The target is the ribosomal processing cysteine protease Prp.

Target sequence: MIQVKLTKEKNKTTITARGHAQYSVKGSDIVCASFSTLLTHTVNNCTDVAVKDERGLFTAKFEDVNSIGNQTMLKAFENTVNQLAEQYGKYITVEEVSL

Starting nanobody sequence: EVQLVESGGGVVQPGGSLRLSCAASGFNFAISAMSWVRQAPGKGPEWVSSIYPVTNYALYADSVKGRFTISRDNSKNTLYLQMNSLRPEDTALYYCARDKGYGGGGLYDYSSQGTLVTVSS

Here is the predicted structure of the unmutated complex.
Amino acid sequence: MIQVKLTKEKNKTTITARGHAQYSVKGSDIVCASFSTLLTHTVNNCTDVAVKDERGLFTAKFEDVNSIGNQTMLKAFENTVNQLAEQYGKYITVEEVSL
Amino acid sequence: EVQLVESGGGVVQPGGSLRLSCAASGFNFAISAMSWVRQAPGKGPEWVSSIYPVTNYALYADSVKGRFTISRDNSKNTLYLQMNSLRPEDTALYYCARDKGYGGGGLYDYSSQGTLVTVSS
């Protein structure tokens, strides 16, 4: 199961993701590929994004949340990842936190 | 500047194993899809395997499924290919590539120069 957390702060947004042994489960492959594409697309089309992966916890930190481009991409990510979790709730969950 | 530097090639007998490494620099490795591609003498490039970022979901060409394993270590910015049960037809120049596409045999924008793997008696 992919566990996604989207944390919104005044001047930054952080997306974290942690996956479990999903590679051997039917349907998990589709969700893994889809989420990876979605997050990669978002990161690659935003400015001022720091990315790290430490011990299976992937973190993308968006430091320029006031740019129109980044706002648009992050809103699209939020909408799409929630749709993915709604359709594939067995394989992906999303937590949203506003500080 | 994007750099991909591979290593680990050599000569091995049929049934043997080799592990290839690809050291990456100059880009966000952790968010990049990566692929291994091989080119046998006198033939065109053949996609071998890809690994998606974040989830590490892996795809393999039918010819290598069950024998090869792609992996990555984001703390070392390094891509790996574990090759087991090697056959003479696996003899090729192997190179790693950054994959702008998503899925096996995507769009490569940077590639390494390659390391030769020879499988023979």

All structures and binding effects described here are computed predictions, not measurements.

In the starting nanobody, the first template, I31 rests against target T40, V43 and F58, Y52 against target A33 and S36, and V54 against target F35, L39 and F58. What does I31->Y/Y52->E/V54->I do?

Result: The mutant is predicted to bind worse, and no reliable pose emerges. Crowding by the new tyrosine or a charge in place of the old ring could be responsible, but the mutations cannot be judged separately.

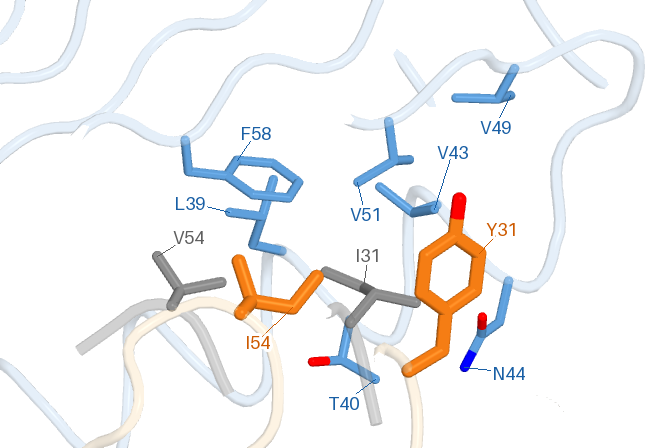
I31->Y and V54->I near target L39, T40, V43 and F58, with old side chains gray, new ones orange and target residues blue. These views use one predicted model apiece and draw its polar contacts as dashes; the discussion ignores those that don't recur across predictions.

Binder N56 makes a backbone hydrogen bond with target Y23. How does N56->S fare?

Result: Predicted affinity is about the same, and the template stays. Serine finds no steady partner, and binder T55 trades its backbone bond with target Y23 for one with S36. Binder V54 also gains contact with S36, so gains may offset losses.

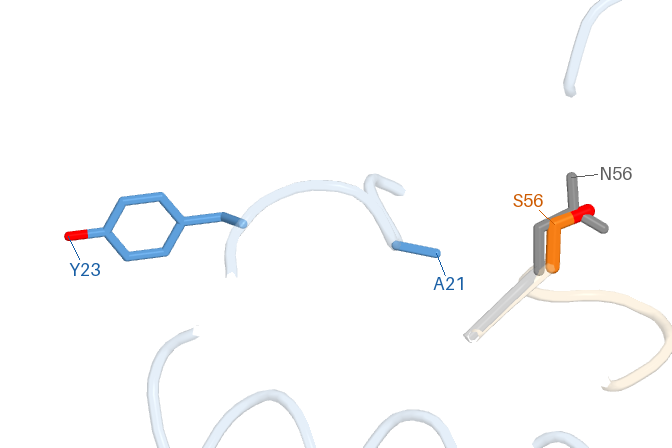
N56->S beside target A21 and Y23.

What if the same asparagine, bonded to target Y23, gives way to a ring in N56->H?

Result: The modelled interface improves, and this mutant becomes the template. H56 hydrogen bonds to target D53 and binder V54 gains contact with target S36, while binder positions 55 and 56 release Y23. Serine brought similar shifts without the D53 bond, so reaching that carboxylate probably explains the gain.

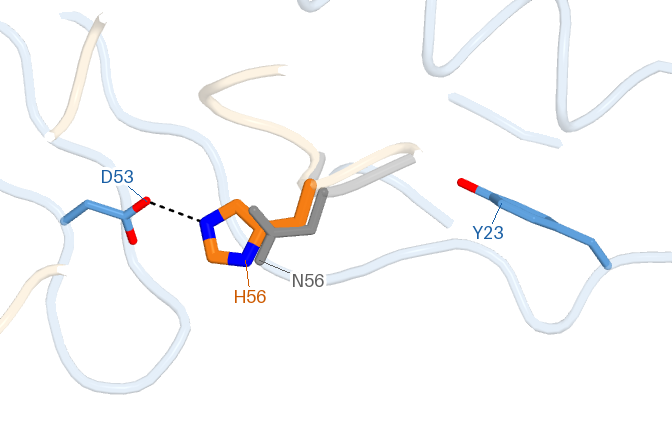
N56->H with target Y23 and D53.

Binder Y52 lies on target A33 and S36, and binder Y102 on target T40 and H41. Binder T55 touches target C32 and hydrogen bonds to its backbone. What follows from Y52->D/T55->S/Y102->D?

Result: The predicted loss is large, and the binder cannot be placed with confidence. Replacing two broad rings with short carboxylates plausibly removes packing and adds charges that are costly to bury, though the lost threonine methyl may also matter.

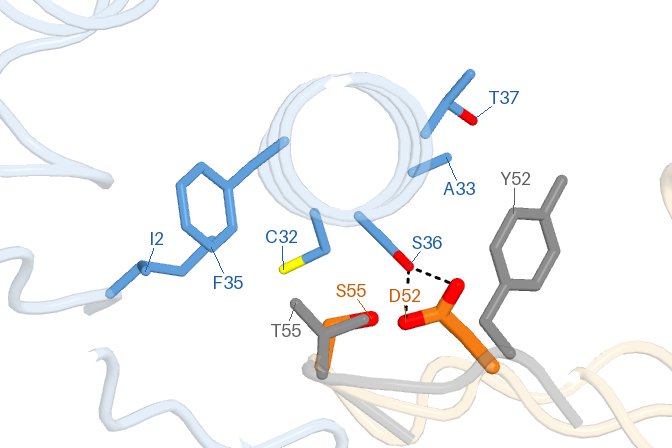
T55->S and Y52->D near target C32, A33 and S36.

How does Y102->K, which replaces the ring lying on target T40 and H41 with a flexible, positive side chain, compare with the template?

Result: The calculation has no clear preference, so tyrosine stays. Lysine only grazes target T37, while binder V54 gains a backbone hydrogen bond with target H20. The ring's packing appears dispensable.

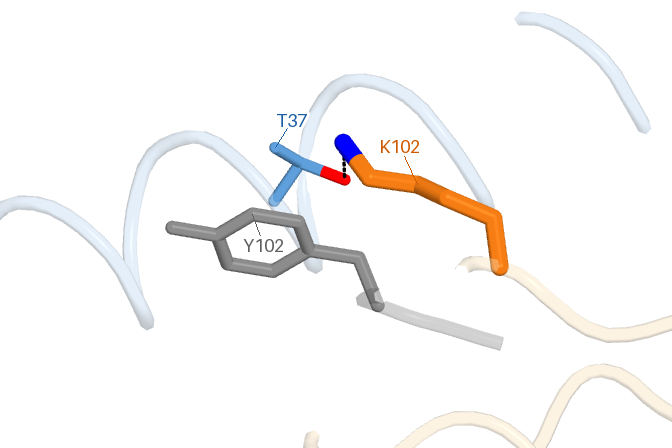
Y102->K near target T37, with the old binder laid onto the new pose.

What about Y102->T, a small polar replacement for that same ring on target T40 and H41?

Result: Predicted binding again hardly changes, and the template is kept. Threonine settles against target T37. Three quite different side chains perform alike, suggesting that this position carries little of the interface.

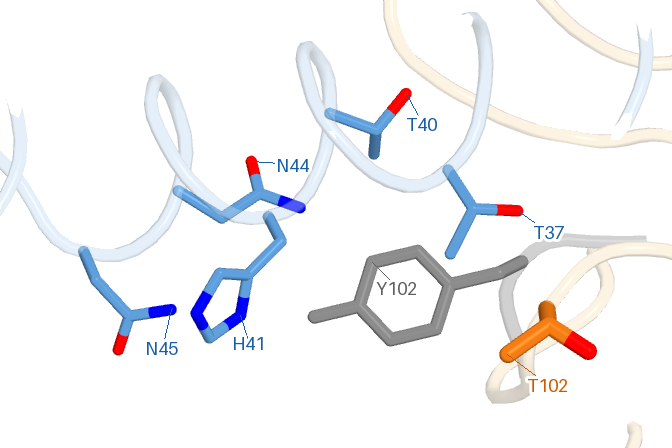
Y102->T with target T37, T40 and H41.

Binder V54 contacts target F35, S36, L39 and F58, binder T55 holds target C32, and binder Y57 covers target D29, C32 and A33. What is the effect of V54->L/T55->S/Y57->N?

Result: Predicted affinity falls sharply, leaving no trustworthy pose. Valine and threonine both branch close to the backbone, and losing that shape may spoil the loop's fit. No single mutation can be blamed, however.

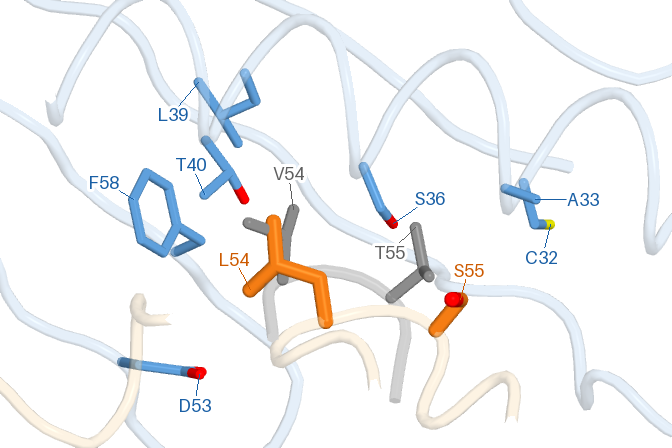
V54->L and T55->S among target C32, S36, L39 and F58.

Binder H56 hydrogen bonds to target D53. What happens when H56->G removes its side chain?

Result: The mutation is disfavored by the calculation. Binder G56 and Y57 form backbone bonds with target Y23, but the D53 bond is gone, as are the contacts of binder V54 with target S36 and binder Y102 with target H41. Bonding to Y23 seems a poor substitute for the arrangement histidine supports.

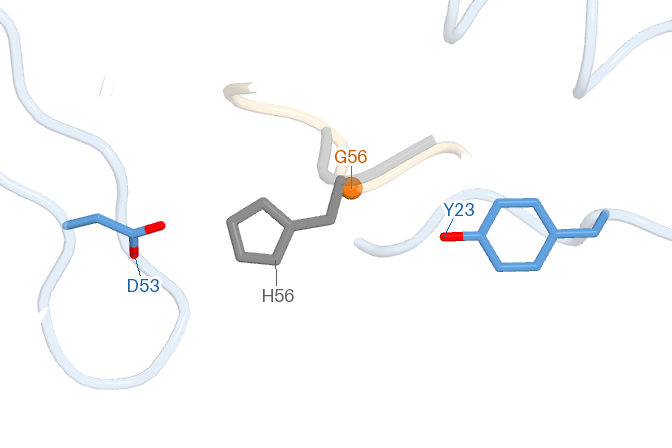
H56->G with target Y23 and D53.

Binder T55 sits against target C32 and bonds to its backbone. How does an amide do here, in T55->N?

Result: The modelled interface deteriorates. Asparagine keeps both interactions with C32, so the contacts do not explain the loss.

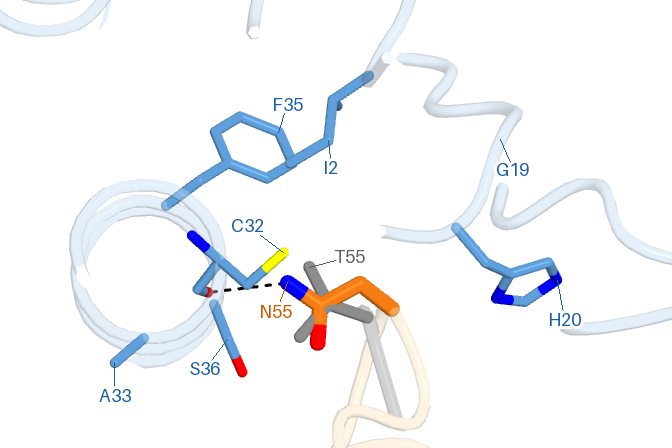
T55->N near target I2, C32 and S36.

Binder A30 only brushes target V51, D53 and F58, binder P53 has a backbone bond with target S36, and binder H56 bonds to target D53. What does A30->L/P53->G/H56->G bring?

Result: It brings a predicted loss. L30 packs against target V51, K52, D53 and F58, and G53 keeps the S36 bond, but G56 has no stable contact. H56->G is already disfavored alone, and two glycines may loosen the loop, masking any benefit from leucine.

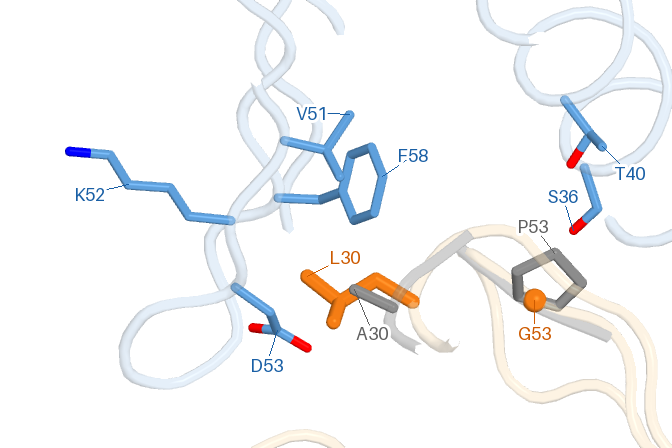
A30->L and P53->G near target S36, V51, K52 and F58.

Binder P53 meets target S36 through a backbone hydrogen bond. What is the outcome of P53->R?

Result: This mutant is predicted to bind far worse and has no dependable pose. A long, charged side chain probably fits badly where compact proline sat, and the loop also loses proline's rigidity.

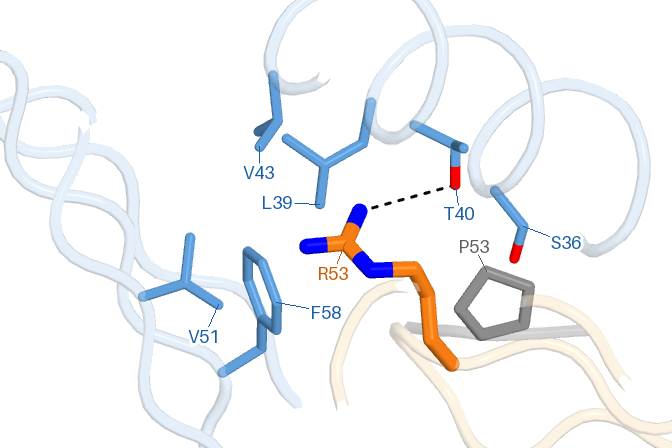
P53->R among target S36, L39, T40 and F58.

Binder Y52 rests on target A33 and S36. What does removing its hydroxyl with Y52->F do?

Result: Predicted affinity holds about level, and the template keeps tyrosine. Phenylalanine touches the same residues, which suggests that the ring does the work.

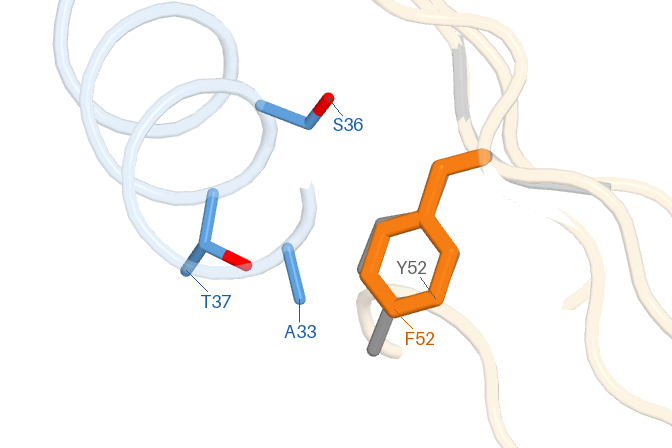
Y52->F over target A33, S36 and T37.

Binder A30 makes only glancing contact with target V51, D53 and F58. How does A30->I compare?

Result: Predicted affinity rises, and I30 joins H56 in the template. Isoleucine lies against V51, K52 and F58 on the target's strands. Its larger hydrophobic side chain likely covers surface that alanine can scarcely reach.

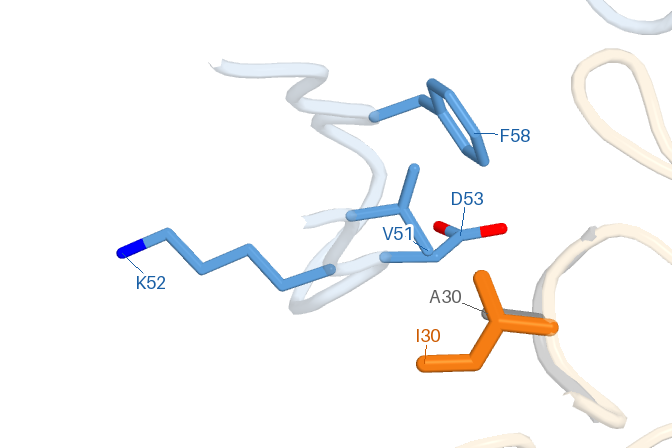
A30->I beside target V51, K52, D53 and F58.

Binder I30 now contacts target V51, K52 and F58, binder H56 meets target H20 and D53, and binder Y102 lies on target T37, T40 and H41. What comes of I30->A/H56->N/Y102->F?

Result: The combination is strongly disfavored by the calculation. Alanine merely skims the strands, asparagine lacks a steady partner, and phenylalanine keeps only T37. Since position 102 tolerates other changes, the two reversions are the likelier cause.

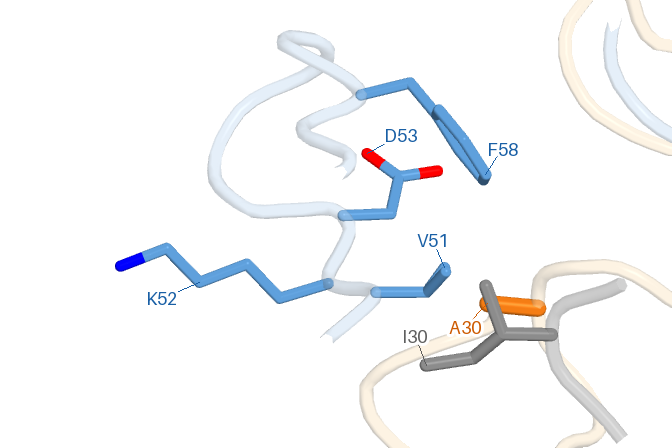
I30->A beside target V51, K52, D53 and F58.

Binder N28 grazes target V51, and binder V54 contacts target F35, S36, L39 and F58. Binder Y57 rests on target D29 and C32, hydrogen bonding to D29. How does N28->R/V54->I/Y57->A fare?

Result: The mutant is predicted to bind better and becomes the template. R28 lightly touches target V43, N44, V49 and V51, I54 packs against F35, L39 and F58, and A57 sits on C32 and A33. Binder I30 gains contact with target D53 and binder T55 with target I2, although H56 loses its D53 bond. More hydrophobic bulk at 54 and less bulk at 57 may seat the loop better, but no mutation is tested alone.

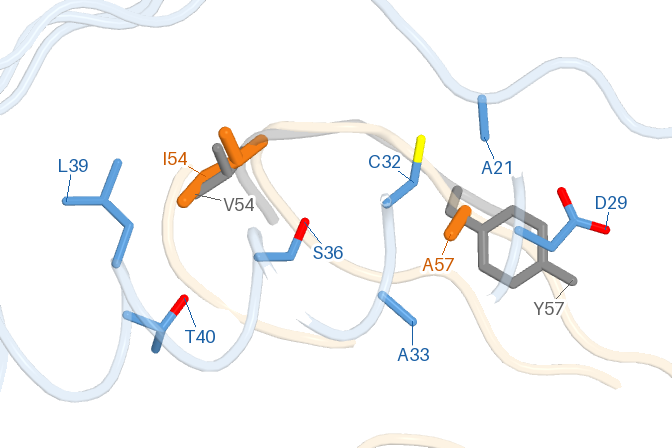
V54->I and Y57->A near target D29, C32, A33 and L39.

Binder R28 skims the target around V49, and binder I54 lies on target F35, L39 and F58. Binder T55 touches target I2 and C32 and hydrogen bonds with A21, C32 and S36. What does R28->K/I54->Y/T55->N do?

Result: Predicted affinity falls steeply, with no credible pose. T55->N is disfavored alone in an earlier template, and tyrosine may be too large for the site at position 54.

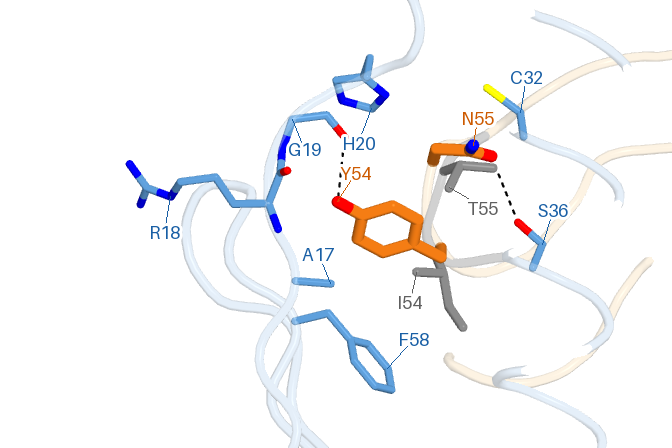
I54->Y and T55->N near target H20, C32, S36 and F58.

The best design overall carries N28->R/A30->I/V54->I/N56->H/Y57->A. It is predicted to bind far better than the start, and its interface is modelled with moderate confidence.

Final sequence: EVQLVESGGGVVQPGGSLRLSCAASGFRFIISAMSWVRQAPGKGPEWVSSIYPITHAALYADSVKGRFTISRDNSKNTLYLQMNSLRPEDTALYYCARDKGYGGGGLYDYSSQGTLVTVSS

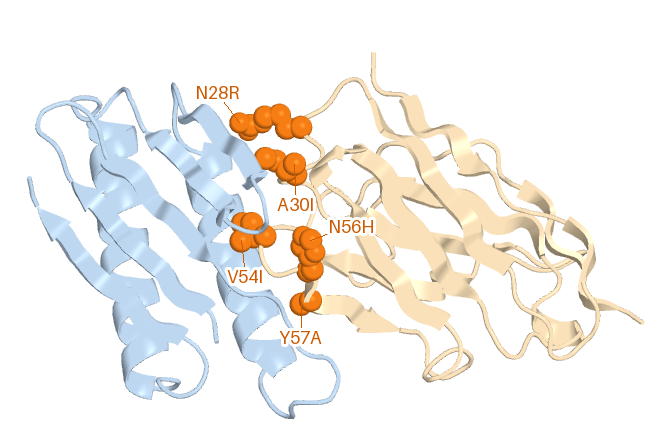
The final complex, with the target pale blue, the binder pale orange and side chains that differ from the start as orange spheres.

Against this target, the predictions favor branched hydrophobic side chains at binder positions 30, 31 and 54, surrounding target F58 and reaching V51, V43 and L39. Along the target helix bearing C32, A33 and S36, they favor keeping an aromatic ring at binder position 52, proline at 53 and threonine at 55, which both packs and hydrogen bonds. Histidine is the best residue tried at 56, where it ends up against target H20, and binder N74 supplies a hydrogen bond to target D53.

Arginine at 28 and alanine at 57 are supported only together with I54, while position 102 accepts tyrosine, lysine or threonine. The predictions argue against arginine at 53, asparagine at 55 and glycine at 56. On the weaker evidence of combined mutations, they also discourage an acid at 52 and a bulky ring at 31 or 54.